The target is an Rrf2 family transcriptional regulator from Coriobacteriia.

Target sequence: MRISTKGLYAVRLMIYLTTKGQAEPVSLKEISETQCISKKYLEQITPSLTGAKLLKSTRGASGGYKLARPADKISIYDILDATEGSLSPVGALDDGDLEWTPASPFLEGSMWRGLDSLIREYLSGITLQKIVDDESPVAADSYAI

Starting binder sequence: SNPSGFSDEEADEELDWFFADYSDNYNAYKKEFGPYDITVSLFERLESFLRKALKEFLKKLSN

A model of the two together, with the target as the first chain:
Amino acid sequence: MRISTKGLYAVRLMIYLTTKGQAEPVSLKEISETQCISKKYLEQITPSLTGAKLLKSTRGASGGYKLARPADKISIYDILDATEGSLSPVGALDDGDLEWTPASPFLEGSMWRGLDSLIREYLSGITLQKIVDDESPVAADSYAI
Amino acid sequence: SNPSGFSDEEADEELDWFFADYSDNYNAYKKEFGPYDITVSLFERLESFLRKALKEFLKKLSN
Repeated sequence: MRISTKGLYAVRLMIYLTTKGQAEPVSLKEISETQCISKKYLEQITPSLTGAKLLKSTRGASGGYKLARPADKISIYDILDATEGSLSPVGALDDGDLEWTPASPFLEGSMWRGLDSLIREYLSGITLQKIVDDESPVAADSYAI
Repeated sequence: SNPSGFSDEEADEELDWFFADYSDNYNAYKKEFGPYDITVSLFERLESFLRKALKEFLKKLSN
């Protein structure tokens, strides 16, 4: 499974926007300063997220970025798919032509497809809203008991 | 032990190979933001889940 620096920072960005609420856009300057991501690098990340309809940009003096969908409708899978392309074990092996060549007698093509399904299912089940709810001190205390 | 000859160590070796490319980028990120960062915590749980799930999946296939 391949996760780039772009994917890691994209997840960081999207979690931050979720914590800010969605009433108003958050400026690129605020994101850059609070999340320790250069504005130049944010400008490399945000097109992938807007193209996947996960972010919405707003122009003007009050402009910035906000989630394009409700936080309970944006999963970690959605974010990583937008920034990495494929997360499939078969497709995530870069230029590896993963024609079946047994590196191990325990891993066949059907097993790689099964692993891909597990990754998709797991990451698709983790929404931005769930992450923020689980990290809230009040809500976390309530769930932990 | 695994009666089909497939061990937890063998599953971990396959998963180490599978996770190899993510390790450098992830380790650099973790070094910058620390072990309690929300994104770090998320990916630690993801890896733990996948290791457990693959071991269980491979045990079922061994039957």

Every structure and outcome here comes from computed predictions of the interface, not from measurement.

What happens if the binder takes F to M at position 6 and Y to S at position 29? Predicted binding is weaker. In the parent, the best design so far, F6 sits in a loop with no steady target contact, while Y29 on helix 1 lies against target L8, Y9 and R12 and hydrogen bonds to that arginine. Serine is probably too small to cover this patch, but the candidate cannot be placed reliably on the target, and either edit could be responsible.

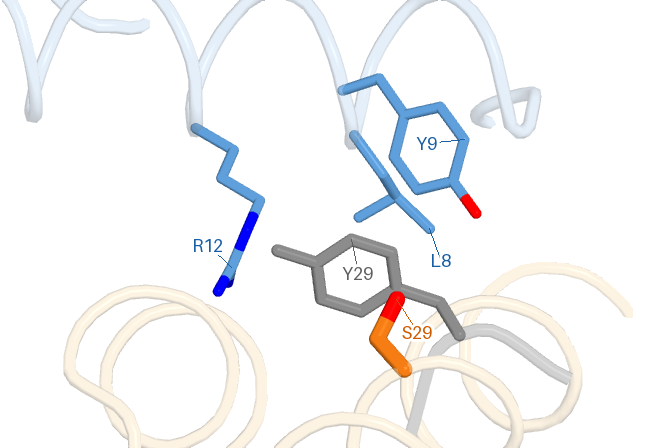
Y to S at position 29, with the old side chain in gray, the new one in orange, and target L8, Y9 and R12 in blue. In every panel, a dashed line is a polar contact in that particular model; some don't hold up in repeat predictions, and the text doesn't count them.

How about E to V at position 10 with T to F at position 39? This candidate is predicted to bind more weakly. Binder E10 has no lasting contact, whereas T39 on helix 2 rests against target V11. A phenyl ring may crowd a space that suits threonine, though with paired edits and no dependable model of the complex, that remains a guess.

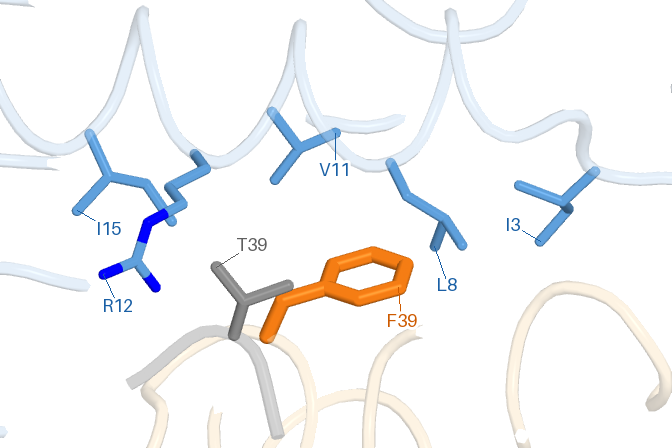
T to F at position 39, beside target L8, V11, R12 and I15.

What does Y to S at position 29 do alone? It weakens predicted binding, and again the binder's placement is uncertain. This edit is therefore enough to do harm without any change at position 6. The likely cause is the loss of a large side chain spanning target L8, Y9 and R12.

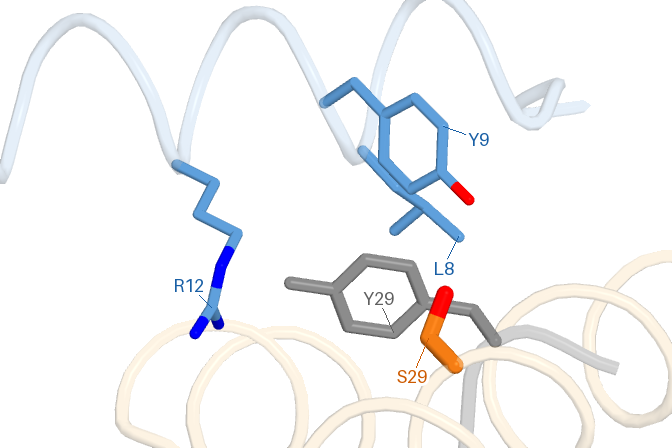
Y to S at position 29, facing target L8, Y9 and R12.

Suppose the edits are F to L at position 33 and L to V at position 46: what follows? Predicted binding is weaker. Binder F33 leans on target Y9 and R12, but leucine only grazes R12. At position 46, valine keeps target Y122 and L123 and loses M1. Elsewhere, binder F18 leaves target W112, L115 and I119. Both substitutes are smaller, so looser packing plausibly outweighs the contacts gained by binder T39 and F57.

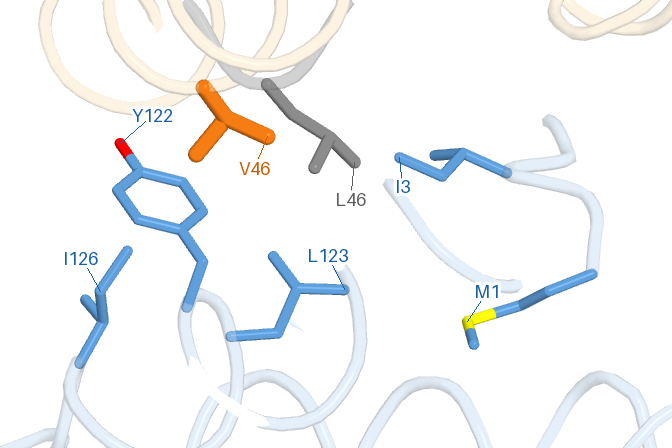
L to V at position 46, among target M1, Y122, L123 and I126.

Where do N to D at position 25 and L to F at position 42 lead? Predicted binding stays about the same. Binder N25 hydrogen bonds to the backbone of target I3, while aspartate bonds to target T5 instead. Phenylalanine at 42 retains target I76 and I126 and adds I131. Both sites seem to accommodate the change, but the parent stays.

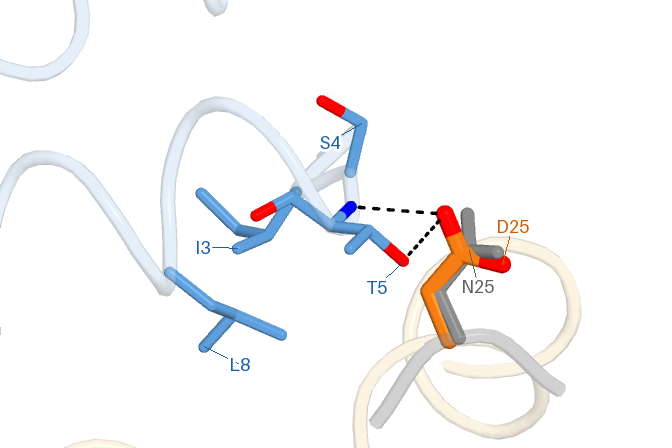
N to D at position 25, near target I3, S4 and T5.

What would you expect from F to D at position 49? Predicted binding is stronger, and this candidate becomes the parent. The phenylalanine on helix 2 simply lies against target Y122; aspartate stays in contact and adds a hydrogen bond, a natural pairing of carboxylate and tyrosine hydroxyl. Nearby, binder R45 forms a salt bridge with target D134, and binder L50 and L54 reach target Y122 and I119, respectively, although some packing is lost elsewhere. The gain may reflect both the new bond and a resettled helix.

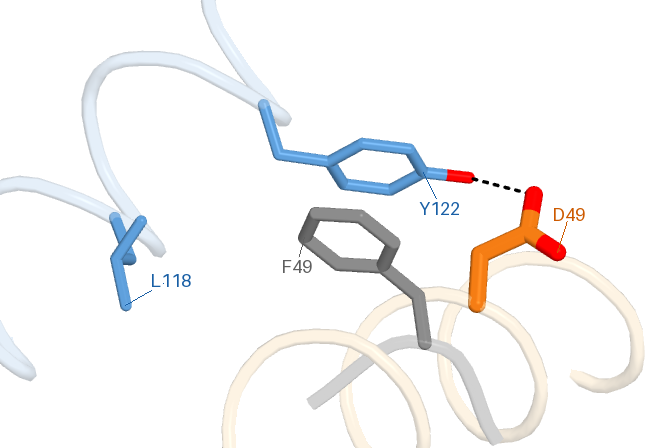
F to D at position 49, alongside target L118 and Y122.

With D49 in place, what comes of Y to L at position 29 and L to K at position 61? There is little change in predicted binding, and neither edit is kept. Leucine gives up target R12 but still covers target L8 and Y9. Compared with serine, this suggests that nonpolar bulk matters more at 29 than the hydrogen bond. Near the binder's end, lysine only brushes target M111, where L61 makes a fuller contact.

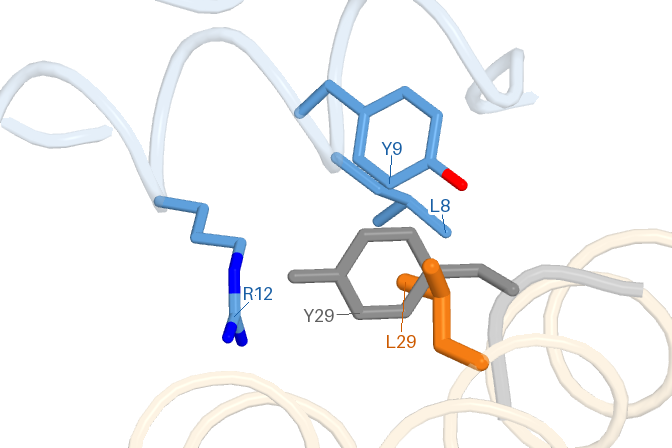
Y to L at position 29, against target L8, Y9 and R12.

How does a candidate fare with F to E at position 33 and I to V at position 38? Its predicted binding is weaker. Glutamate hydrogen bonds to target Y9 and forms a salt bridge with target R12, yet binder E32 loses its own bond to Y9. Meanwhile, where binder I38 meets target I15 and E135, valine hardly reaches E135 and misses I15. The new polar contacts may not repay the lost nonpolar surface, though the edits cannot be judged separately.

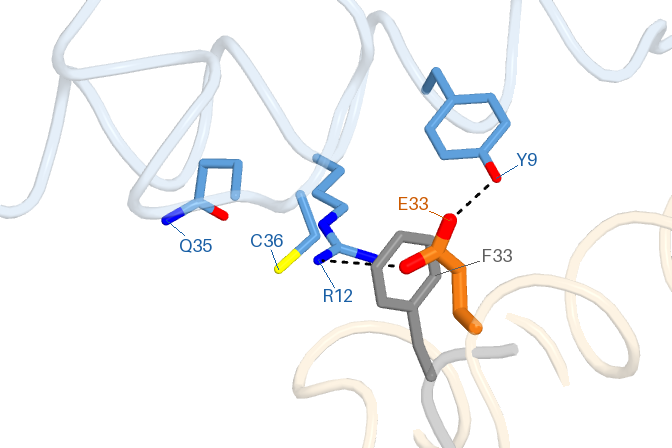
F to E at position 33, with target Y9, R12, Q35 and C36.

And Y to N at position 22? Predicted binding is essentially unchanged, so the parent stands. Tyrosine lies over target M1 and I3, while asparagine hydrogen bonds to their backbone and touches target R2 and I3. Binder N25 switches its bond from target I3 to T5. The target's first residues offer both nonpolar side chains and backbone polar groups, and one kind of contact apparently substitutes for the other.

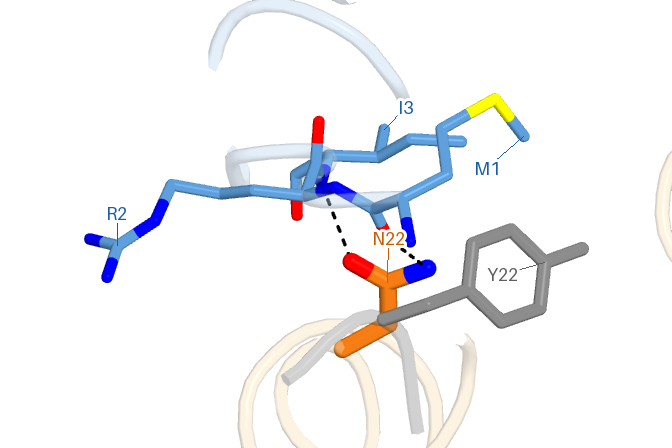
Y to N at position 22, next to target M1, R2 and I3.

What is the effect of E to I at position 14 together with L to I at position 46? Predicted binding is far stronger, and both edits pass into the new parent. In the outgoing parent, E14 has no steady partner; isoleucine there meets target F106. At 46, leucine and isoleucine touch the same target residues, Y122, L123 and I126. Replacing a charge with a nonpolar group beside an aromatic ring is an attractive explanation, but this pair does not isolate it.

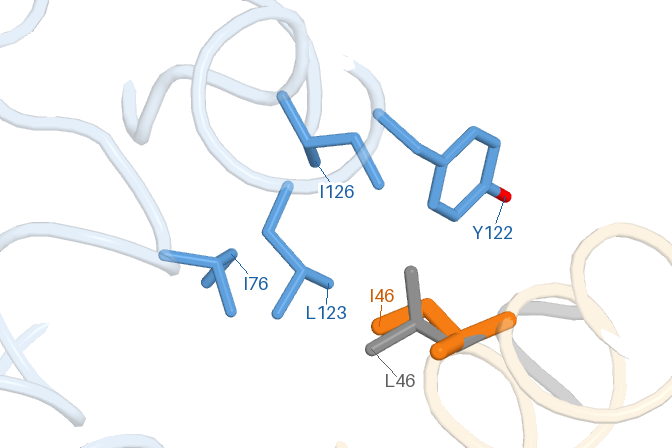
L to I at position 46, among target I76, Y122, L123 and I126.

What if I to L at position 46 is combined with F to Y at position 57? Predicted binding holds about level, and the parent keeps I46 and F57. Leucine now touches only target Y122. Tyrosine preserves the ring's contacts with target G114, L115 and L118, and trades packing against target M111 for a hydrogen bond to its backbone. This hints that position 14 matters more in the previous gain, unless tyrosine is offsetting a loss at 46.

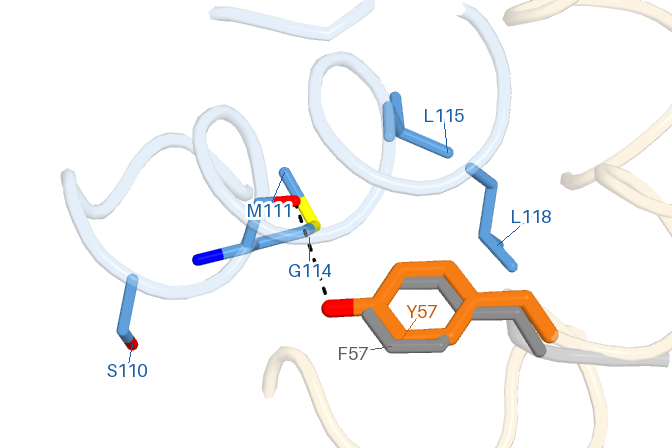
F to Y at position 57, by target M111, G114, L115 and L118.

What do P to F at position 3 and S to R at position 41 bring? They bring stronger predicted binding, and both are carried forward. Neither old residue has a stable target contact. Phenylalanine in the binder's opening loop now meets target F106, and arginine on helix 2 forms a salt bridge with target E135. Ring against ring and positive against negative are both sensible matches, and either or both may account for the gain.

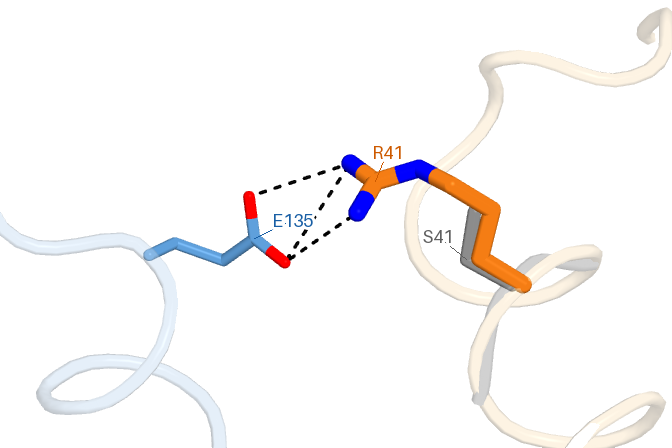
S to R at position 41, with target E135.

How does this parent respond to F to L at position 3 and L to P at position 58? Predicted binding is far weaker. Leucine at 3 loses target F106, and proline loses the contacts of binder L58 with target M111 and L115. Proline also lacks the backbone hydrogen that a helix uses for bonding, so it may distort the end of helix 2. The losses extend further: binder F6 leaves target F106, binder W17 leaves target W112, and binder F18 loses its backbone bond to target M1.

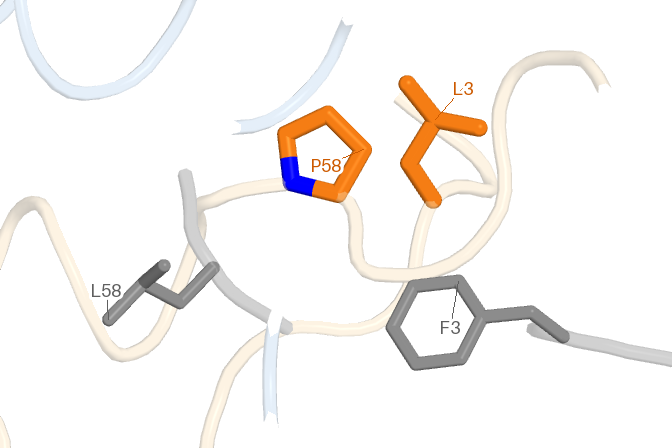
L to P at position 58 and F to L at position 3, with the old binder laid onto the new pose and no target residue close enough to draw.

What about F to W at position 3 with Y to E at position 29? The prediction is weaker binding. Tryptophan only skims target L107, and both it and binder F6 are out of contact with target F106. Glutamate still touches target L8 and Y9 and makes a salt bridge with target R12. A charged group may be a poor cover for a patch that accepts tyrosine or leucine, but the disturbed loop could equally explain the result.

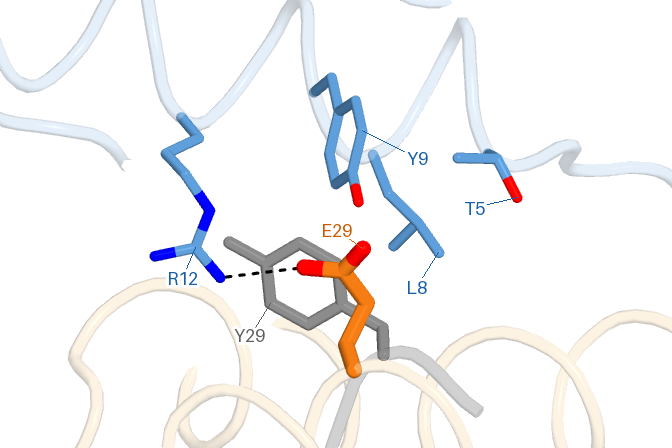
Y to E at position 29, near target T5, L8, Y9 and R12.

Which way do F to Q at position 18 and R to Y at position 45 move things? Predicted binding weakens. Binder F18 nestles among target M1, P89, W112, L115 and I119. Glutamine keeps the backbone hydrogen bond to M1 but packs against only P89, probably leaving this nonpolar pocket underfilled. Position 45 looks less involved, since arginine makes only glancing contact with target Y122 and D134, and tyrosine with Y122, but its share is not separated.

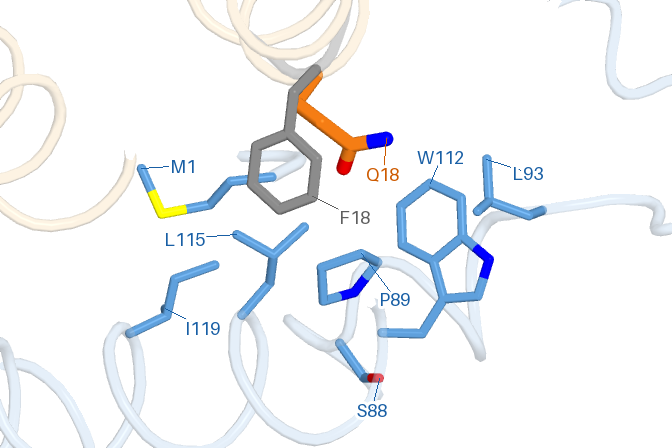
F to Q at position 18, among target M1, P89, W112, L115 and I119.

What results from E to P at position 13 and D to H at position 21? Binding is predicted to be weaker. Binder E13 touches target P102, and proline does not. Histidine settles against target R2, where aspartate only brushes target M1 and I3. Binder F18 also loses target W112, and binder F19 loses target M1. That would fit a proline disturbing helix 1, although histidine may contribute.

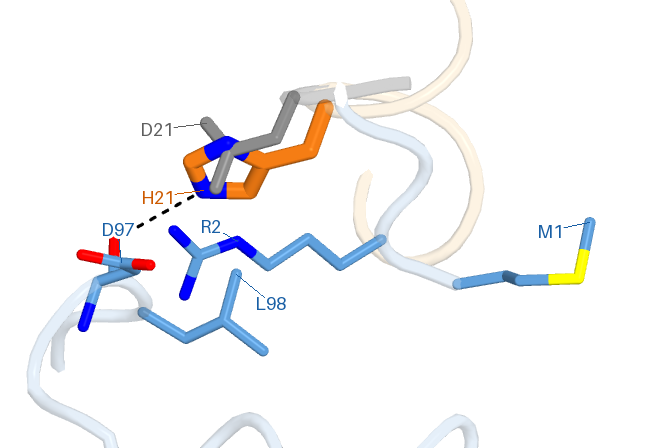
D to H at position 21, near target M1, R2, D97 and L98.

How do Y to V at position 26 and A to I at position 53 compare with the parent? Predicted binding is stronger, and both edits are kept. Position 26 stays at the margin, lightly touching target L8 before and target I3 and L8 after. Alanine at 53 scarcely reaches target L118, whereas isoleucine lies against both L118 and Y122. Filling that gap is the likelier explanation, though it is not tested alone.

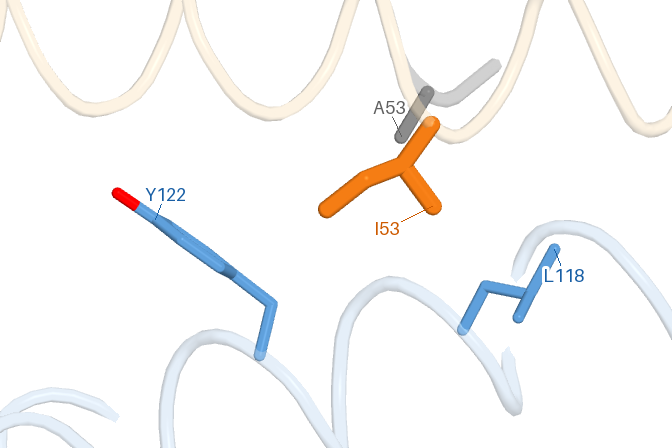
A to I at position 53, beside target L118 and Y122.

What happens with E to L at position 10 and L to P at position 50? Predicted binding becomes far weaker. Position 10 has no steady contact either way. Binder L50 sits against target M1, I119 and Y122, and proline loses them all while probably bending the middle of helix 2. Binder W17, F18 and I46 also lose contacts, which suggests a disturbance across both helices.

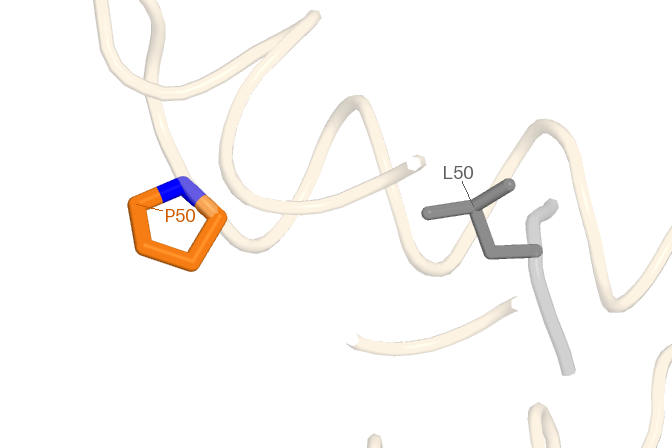
L to P at position 50, with the old binder laid onto the new pose and no target residue near enough to show.

The best design is thus the candidate that adds V26 and I53 to the earlier D49, I14, I46, F3 and R41. Its predicted binding is far stronger than that of the starting binder, and its interface is modelled with confidence.

Final binder sequence: SNFSGFSDEEADEILDWFFADYSDNVNAYKKEFGPYDITVRLFERIESDLRKILKEFLKKLSN

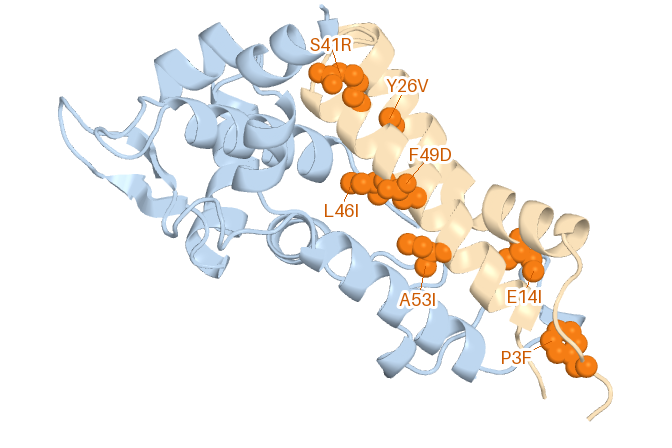
The whole final complex, with the target in pale blue, the binder in pale orange, and side chains that differ from the start as orange spheres.

So what does this target want from a binder? The predictions favor two unbroken helices presenting a broad nonpolar face. On helix 1, that means aromatic W17 and F18 against target P89 and W112, a bulky uncharged residue at 29 over target L8 and Y9, and F33 beside target Y9 and R12. On helix 2, I38, L42 and F43 provide nonpolar packing, and I46, L50, I53, L54, F57 and L58 follow the target's surface from I126 back to M111. The favored designs also put nonpolar side chains at binder positions 3, 6 and 14, near the target loop containing A103 and F106.

Polar residues are favored where they have a partner. Aspartate at 49, paired with target Y122, is the one gain traced to a single edit, while arginine at 41, paired with target E135, arrives with a companion edit. Binder positions 22 and 25 appear to tolerate different hydrogen bonding arrangements.

The predictions disfavor serine at 29, as well as candidates that put proline in a helix, a large ring at 39, smaller side chains at 33, 38 or 46, or a polar residue at 18. Most of those lessons rest on paired edits. Candidates with glutamate at 29 or 33 have weaker predicted binding despite a salt bridge to target R12, so a new polar contact should be weighed against the packing that is given up.